# A nanobody against a DUF503 protein

The target was a DUF503 domain-containing protein from an Eisenbacteria bacterium, possibly a single domain of it: MFVGIVRIELHVPGASSLKDKRSVVRSLKDRIRERCSAAVAEVDHQDLWQRCALGVVVVSGTSHHIDELLQSVRQQVYSTPGAELLDWQEQRA

The starting binder was a nanobody: QVQLVESGGGLVQAGDSLRLSCAASGRTLSLVAMAWFRQAPGKEREFVAAILTGGDRTYYADSVRGRFTISKDNAKNTVNLRMNSLKSEDTAIYYCAAVTSLRIELLGRPSLYDYWGQGTQVTVSS

Folding the sequences together gives this model.
Amino acid sequence: MFVGIVRIELHVPGASSLKDKRSVVRSLKDRIRERCSAAVAEVDHQDLWQRCALGVVVVSGTSHHIDELLQSVRQQVYSTPGAELLDWQEQRA
Amino acid sequence: QVQLVESGGGLVQAGDSLRLSCAASGRTLSLVAMAWFRQAPGKEREFVAAILTGGDRTYYADSVRGRFTISKDNAKNTVNLRMNSLKSEDTAIYYCAAVTSLRIELLGRPSLYDYWGQGTQVTVSS
Repeated sequence: MFVGIVRIELHVPGASSLKDKRSVVRSLKDRIRERCSAAVAEVDHQDLWQRCALGVVVVSGTSHHIDELLQSVRQQVYSTPGAELLDWQEQRA
Repeated sequence: QVQLVESGGGLVQAGDSLRLSCAASGRTLSLVAMAWFRQAPGKEREFVAAILTGGDRTYYADSVRGRFTISKDNAKNTVNLRMNSLKSEDTAIYYCAAVTSLRIELLGRPSLYDYWGQGTQVTVSS
């Protein structure tokens, strides 16, 4: 059993309210969960308009499939208008 | 588990252009950023440029901004550095580097990077 864990720090430069941020973040979280077969939660910066930290966990029977799942998560981040990647802190368990 | 091999170095004259390539092999899907560093004789290794493997965010040292362009080809797992308007102070060994965990504020630090190539020499004569 292989487990991939990533902490993702995001900048949301166009947000002028918590509502603006939540719209971007919720859409991204939904796509990560649905398209990447991942567990995802917001883990920090809930009170900041332009910052978000996501925790993501994926599980697989092979290390290569973990690589593919995490690349898919990165692709969802890269393709999200209004969100910019600041940090990607990856661990394996 | 990632190997990096640089190519394209050589001897050129000031004002010329040169293109470096870095080929990555192995577990390349795990890479989140790639970068170029350089080291002149008697100096510490210096950041040149970095690119996120998503392909649309690039970072440059002030000394090369506007003259150098980093790009990547995901299909070939290569990162290129196009160097225009070369100067004698650009003379150095150029190293390719790659990493699996990223902190944007640390892109310029050699200690961020897990994988390194052997380097390729660039010499700019006046």

The site combined a helical face, from target S63 to Y78, with strand residues from E84 to R92. Binder CDR1 lay against the helical face, CDR2 reached toward Y78 and L85, and CDR3 paired with the strand. Numbering is sequential along each chain, without an antibody scheme. All structures and outcomes were computed predictions, untested by experiment.

## Loops along the helix and strand

The first variant was L29→T/I104→W. Binder L29 made a backbone hydrogen bond to target R74, while I104 packed against L86 and hydrogen-bonded through its backbone to L86 and D87. The variant was predicted to associate far less readily than the starting design. No reliable pose emerged, and either the shorter threonine or the bulky tryptophan could have been responsible.

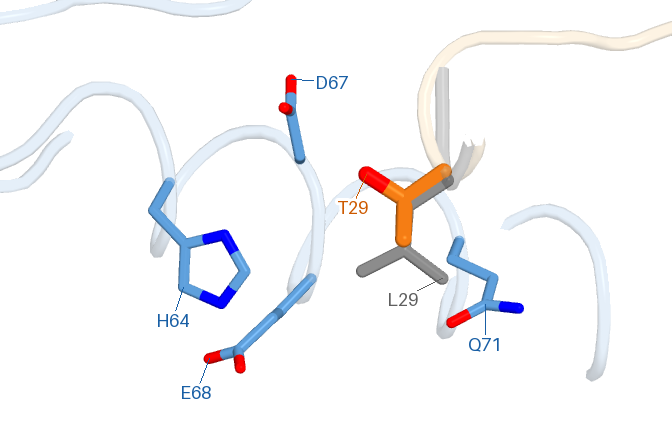
L29→T overlaid on the earlier pose near target H64, D67, E68 and Q71, with the old side chain gray, the new one orange and target residues blue. In every panel, a dashed line is a polar contact in that particular model; the text goes by what most predictions agree on, which may be fewer bonds.

In G54→S/L102→K, binder G54 had grazed target Y78, and L102 had paired backbones with W88. The change was predicted to reduce affinity greatly. The binder could not be placed with confidence. A charged lysine may have been ill suited to the strand pairing, but its effect was inseparable from the serine's.

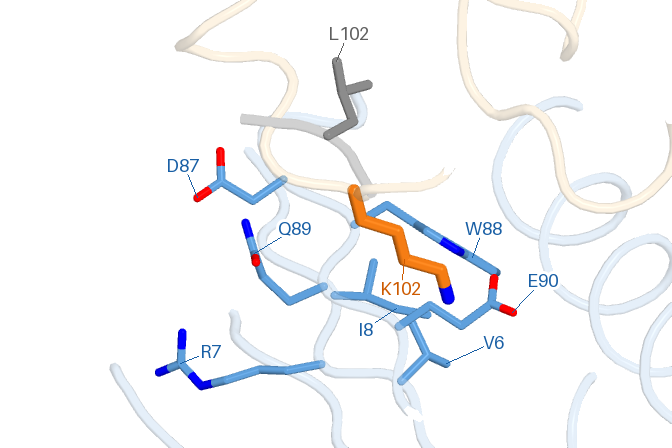
L102→K overlaid on the earlier pose near target D87, W88, Q89 and E90.

## CDR1 beside D67 and R74

S30→Y replaced a binder serine that only brushed target D67 and R74. The modelled hold loosened sharply. The pose became uncertain, suggesting too little room for an aromatic ring.

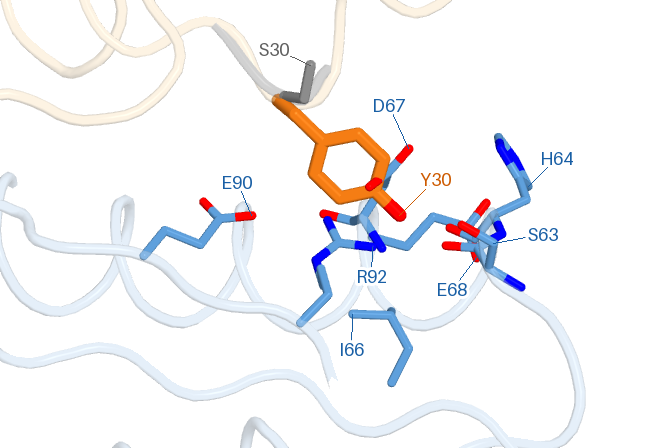
S30→Y overlaid on the earlier pose near target S63, H64, D67 and R92.

S30→T altered the same lightly touching serine. This variant was predicted to associate more readily and became the best design so far. T30 packed against target D67. Threonine keeps the hydroxyl and adds just a methyl group, which probably filled a space too small for tyrosine.

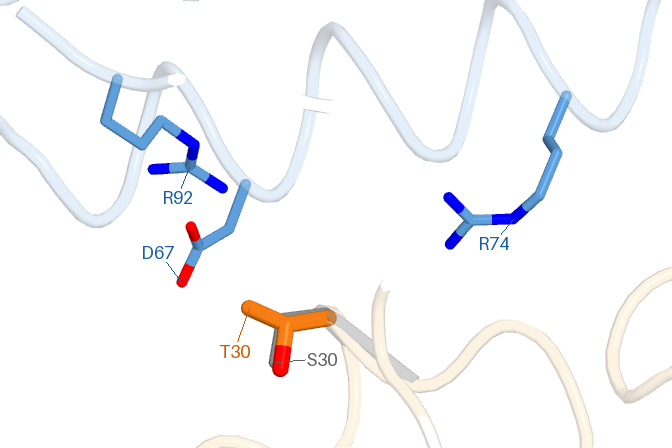
S30→T with target D67, R74 and R92.

Next came L31→Y/S101→Y, built on the T30 design. Binder L31 had skimmed target R74, and S101 had hydrogen-bonded to the backbone of E90. Predicted affinity fell steeply. With no dependable pose, crowding by either ring remained only a possibility.

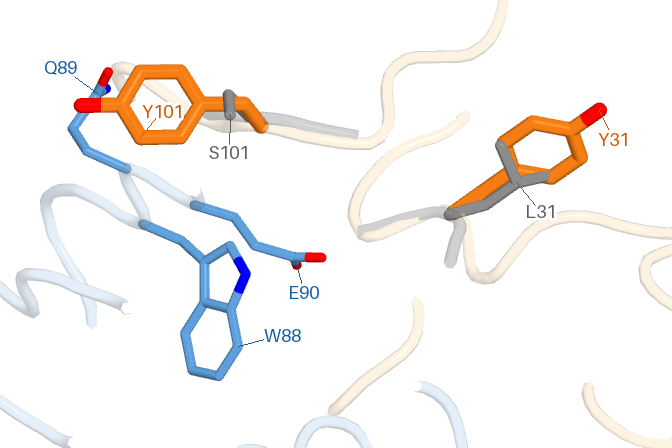
L31→Y/S101→Y overlaid on the earlier pose near target W88, Q89 and E90.

## The strand from E84 to E90

R103→I removed a binder arginine that packed against target D87 and formed a salt bridge with it. The computed hold became far looser. No convincing pose remained, plausibly because a short hydrocarbon side chain offers a carboxylate neither charge nor hydrogen bonds.

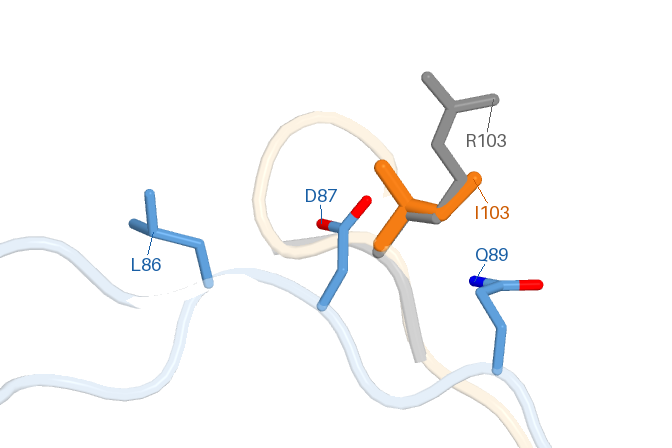
R103→I overlaid on the earlier pose near target L86, D87 and Q89.

In V32→W/L102→Y, binder V32 had rested against target R74 and W88, and the L102 backbone had bonded to W88 and Q89. The variant was expected to associate far less readily than the best design so far. Its placement was unreliable. Either enlargement might have pushed the loops away from the target.

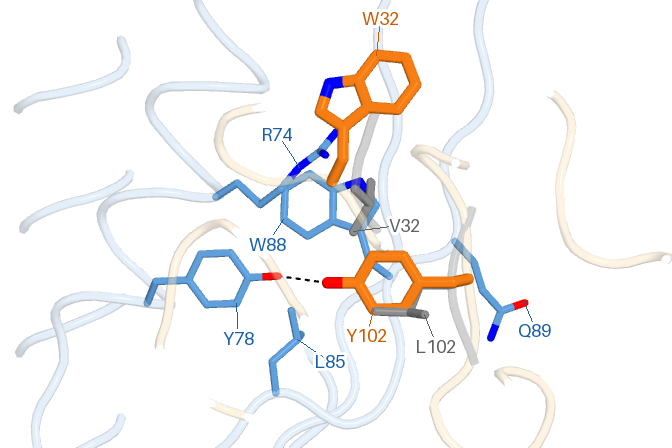
V32→W/L102→Y with target R74, Y78, L85, W88 and Q89.

L29→V/L102→V shortened two binder leucines. L29 by then packed against target D67 and E68 besides bonding to R74, and L102 still bonded to W88 and Q89. The change was strongly affinity-reducing in the prediction. No trustworthy pose explained it, though valine's shorter reach and branching near the backbone could have mattered at either position.

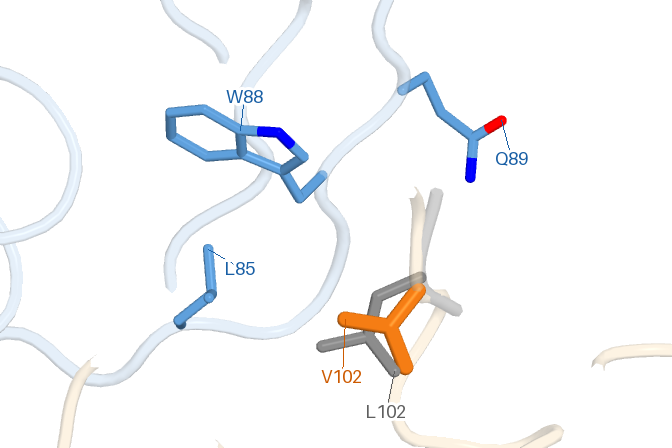
L102→V overlaid on the earlier pose near target L85, W88 and Q89.

R57→Q replaced a binder arginine hydrogen-bonded to the backbone of target L85. The predicted hold was essentially unchanged, and the swap was not kept. Q57 only grazed E84 and L85, while binder L102 gained packing against L85. The hydrogen bond may have been dispensable, or the new packing may have offset its loss.

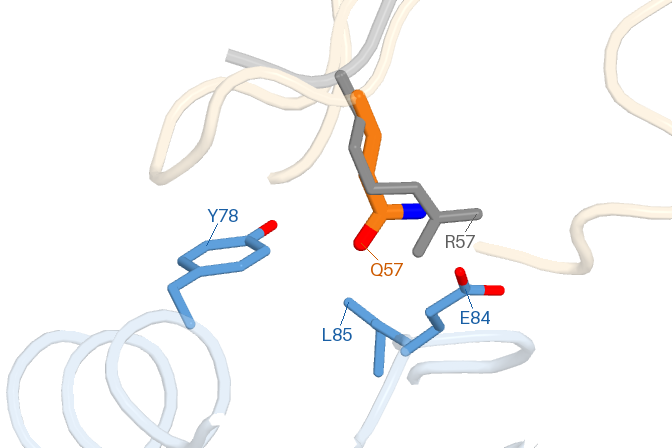
R57→Q with target Y78, E84 and L85.

R103→Y returned to the binder arginine paired with target D87. The variant was predicted to associate far less readily than the best design so far. It yielded no secure pose. As neither tyrosine nor isoleucine could substitute, arginine's positive charge and flexible reach probably suited this acidic spot.

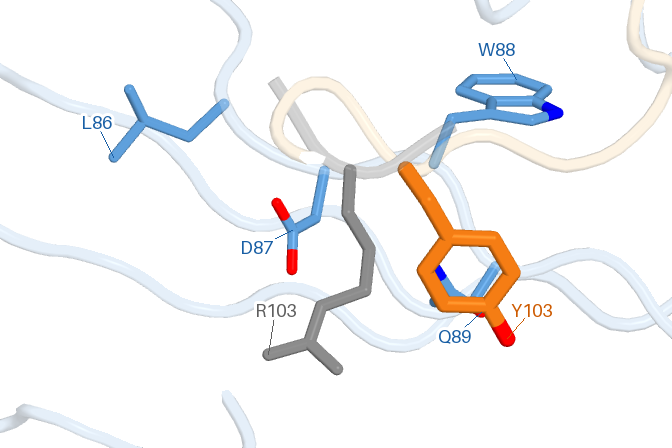
R103→Y overlaid on the earlier pose near target L86, D87, W88 and Q89.

## The helical face from S63 to Y78

In G54→I/D114→S, binder G54 had made glancing contact with target Q75 and Y78, whereas D114 had no steady target contact. The change was predicted to enhance affinity, and both swaps were carried forward. I54 packed against Q71, R74, Q75 and Y78, while S114 stayed clear of the target. Binder T53 gained a hydrogen bond to R74, and L52 lost its packing against Y78.

Isoleucine probably covered the tyrosine ring and the hydrocarbon stems of its neighbours, as the small serine tried earlier could not. Yet neither swap was isolated, and removing a negative charge near a largely acidic site might also have helped.

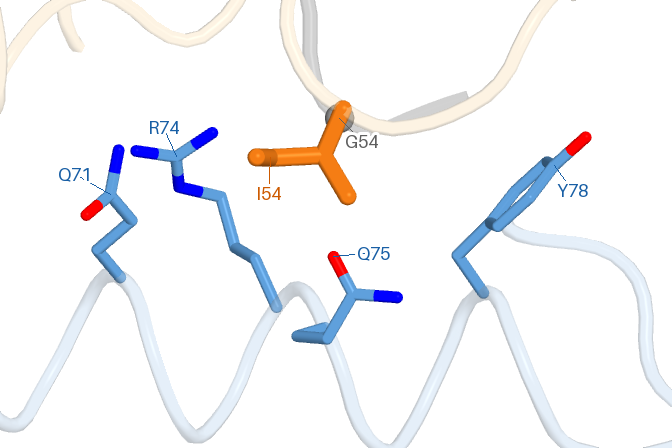
G54→I with target Q71, R74, Q75 and Y78.

L29→Y/S101→H altered binder L29, which lay against target D67 and bonded to R74, and S101, which bonded to the E90 backbone. The modelled hold loosened greatly. The pose was unresolved, and either ring might have fitted poorly.

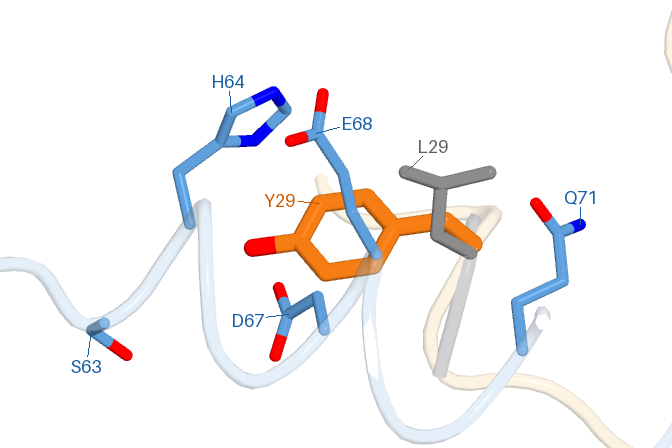
L29→Y overlaid on the earlier pose near target H64, D67, E68 and Q71.

In R27→Y/G55→N, binder R27 had hydrogen-bonded to target S63 and formed a salt bridge with D67, despite lying near the like charge of R92. G55 had scarcely reached Y78. The variant was predicted to associate far less readily than the best design so far. No firm pose was found. Losing the salt bridge was a plausible cause, as was losing glycine's backbone freedom.

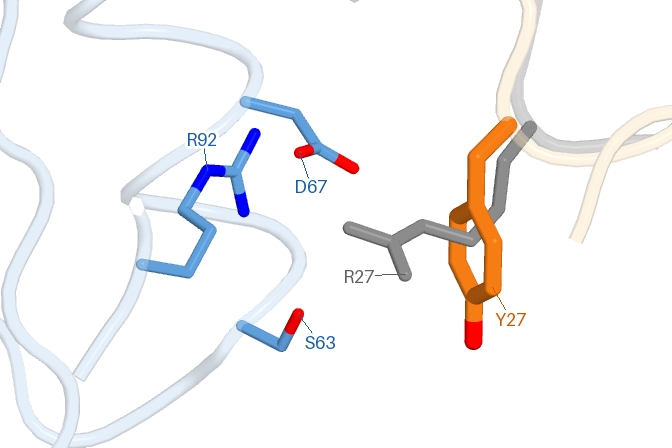
R27→Y with target S63, D67 and R92.

## CDR3 around Q89 and E90

S101→N exchanged the binder serine that bonded to the backbone of target E90. The swap enhanced predicted affinity and joined the best design so far. N101 retained that hydrogen bond and added packing against Q89. Its amide apparently supplied extra surface without the bulk of a ring.

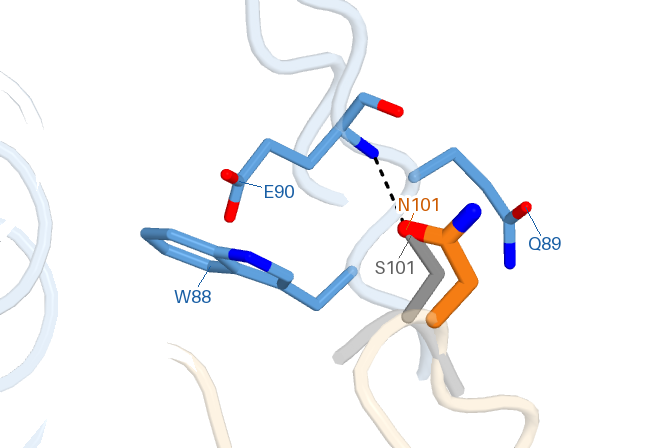
S101→N with target W88, Q89 and E90.

E105→A trimmed a binder glutamate with no steady target contact. The computed hold stayed about the same, and the swap was left behind. Alanine made no lasting contact either, consistent with a position contributing little to recognition.

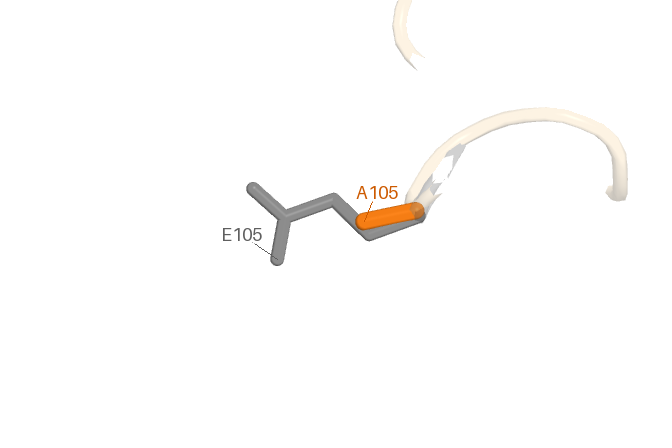
E105→A, with no target residue close enough to be drawn.

In L29→D/N101→H, binder L29 had contacted target D67 and R74, while N101 had lain against Q89 and bonded to E90. The variant was expected to associate far less readily than the best design so far. It lacked a credible pose. Aspartate may have been repelled by D67, or histidine may have been too bulky.

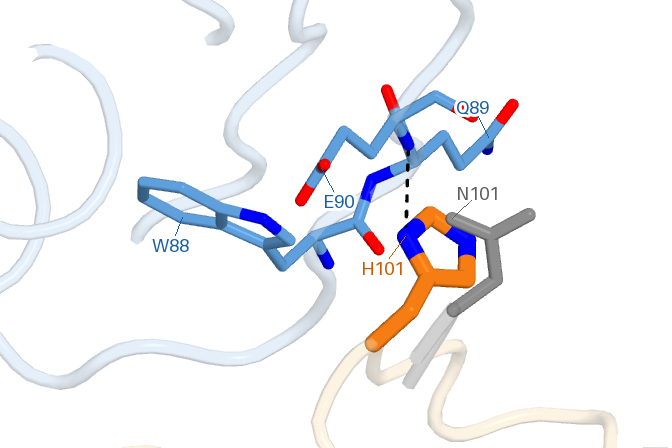
N101→H with target W88, Q89 and E90.

## The interface as a whole

The overall best design carried S30→T/G54→I/S101→N/D114→S and was predicted to bind far better than the start, with a confidently modelled interface.

Its sequence was: QVQLVESGGGLVQAGDSLRLSCAASGRTLTLVAMAWFRQAPGKEREFVAAILTIGDRTYYADSVRGRFTISKDNAKNTVNLRMNSLKSEDTAIYYCAAVTNLRIELLGRPSLYSYWGQGTQVTVSS

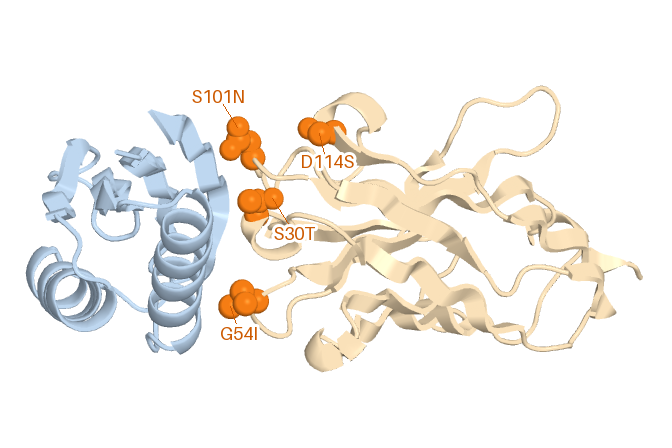
The final complex, with the target pale blue, the binder pale orange and side chains differing from the start as orange spheres.

The predictions favored preserving the backbone pairing of binder L102 and I104 with target W88 and L86. Beside it, they favored a compact polar side chain at 101, ideally asparagine, and arginine at 103 against D87, although the final model showed packing there without the earlier salt bridge.

On the helical face, the favored design had R27 paired with target D67, a small threonine at 30 and hydrophobic I54 spanning Q71 to Y78. Target R74 was a hub, receiving hydrogen bonds from binder T53 and the backbones of L29 and L31, and packing from V32 and I54. Binder positions 57 and 105 tolerated the swaps tried.

The clearest things to avoid were tyrosine at 30 and isoleucine or tyrosine at 103. Replacing L29 or L102, or adding rings at 27, 31, 32, 101 or 104, was also disfavored, though only in paired swaps that left the cause uncertain.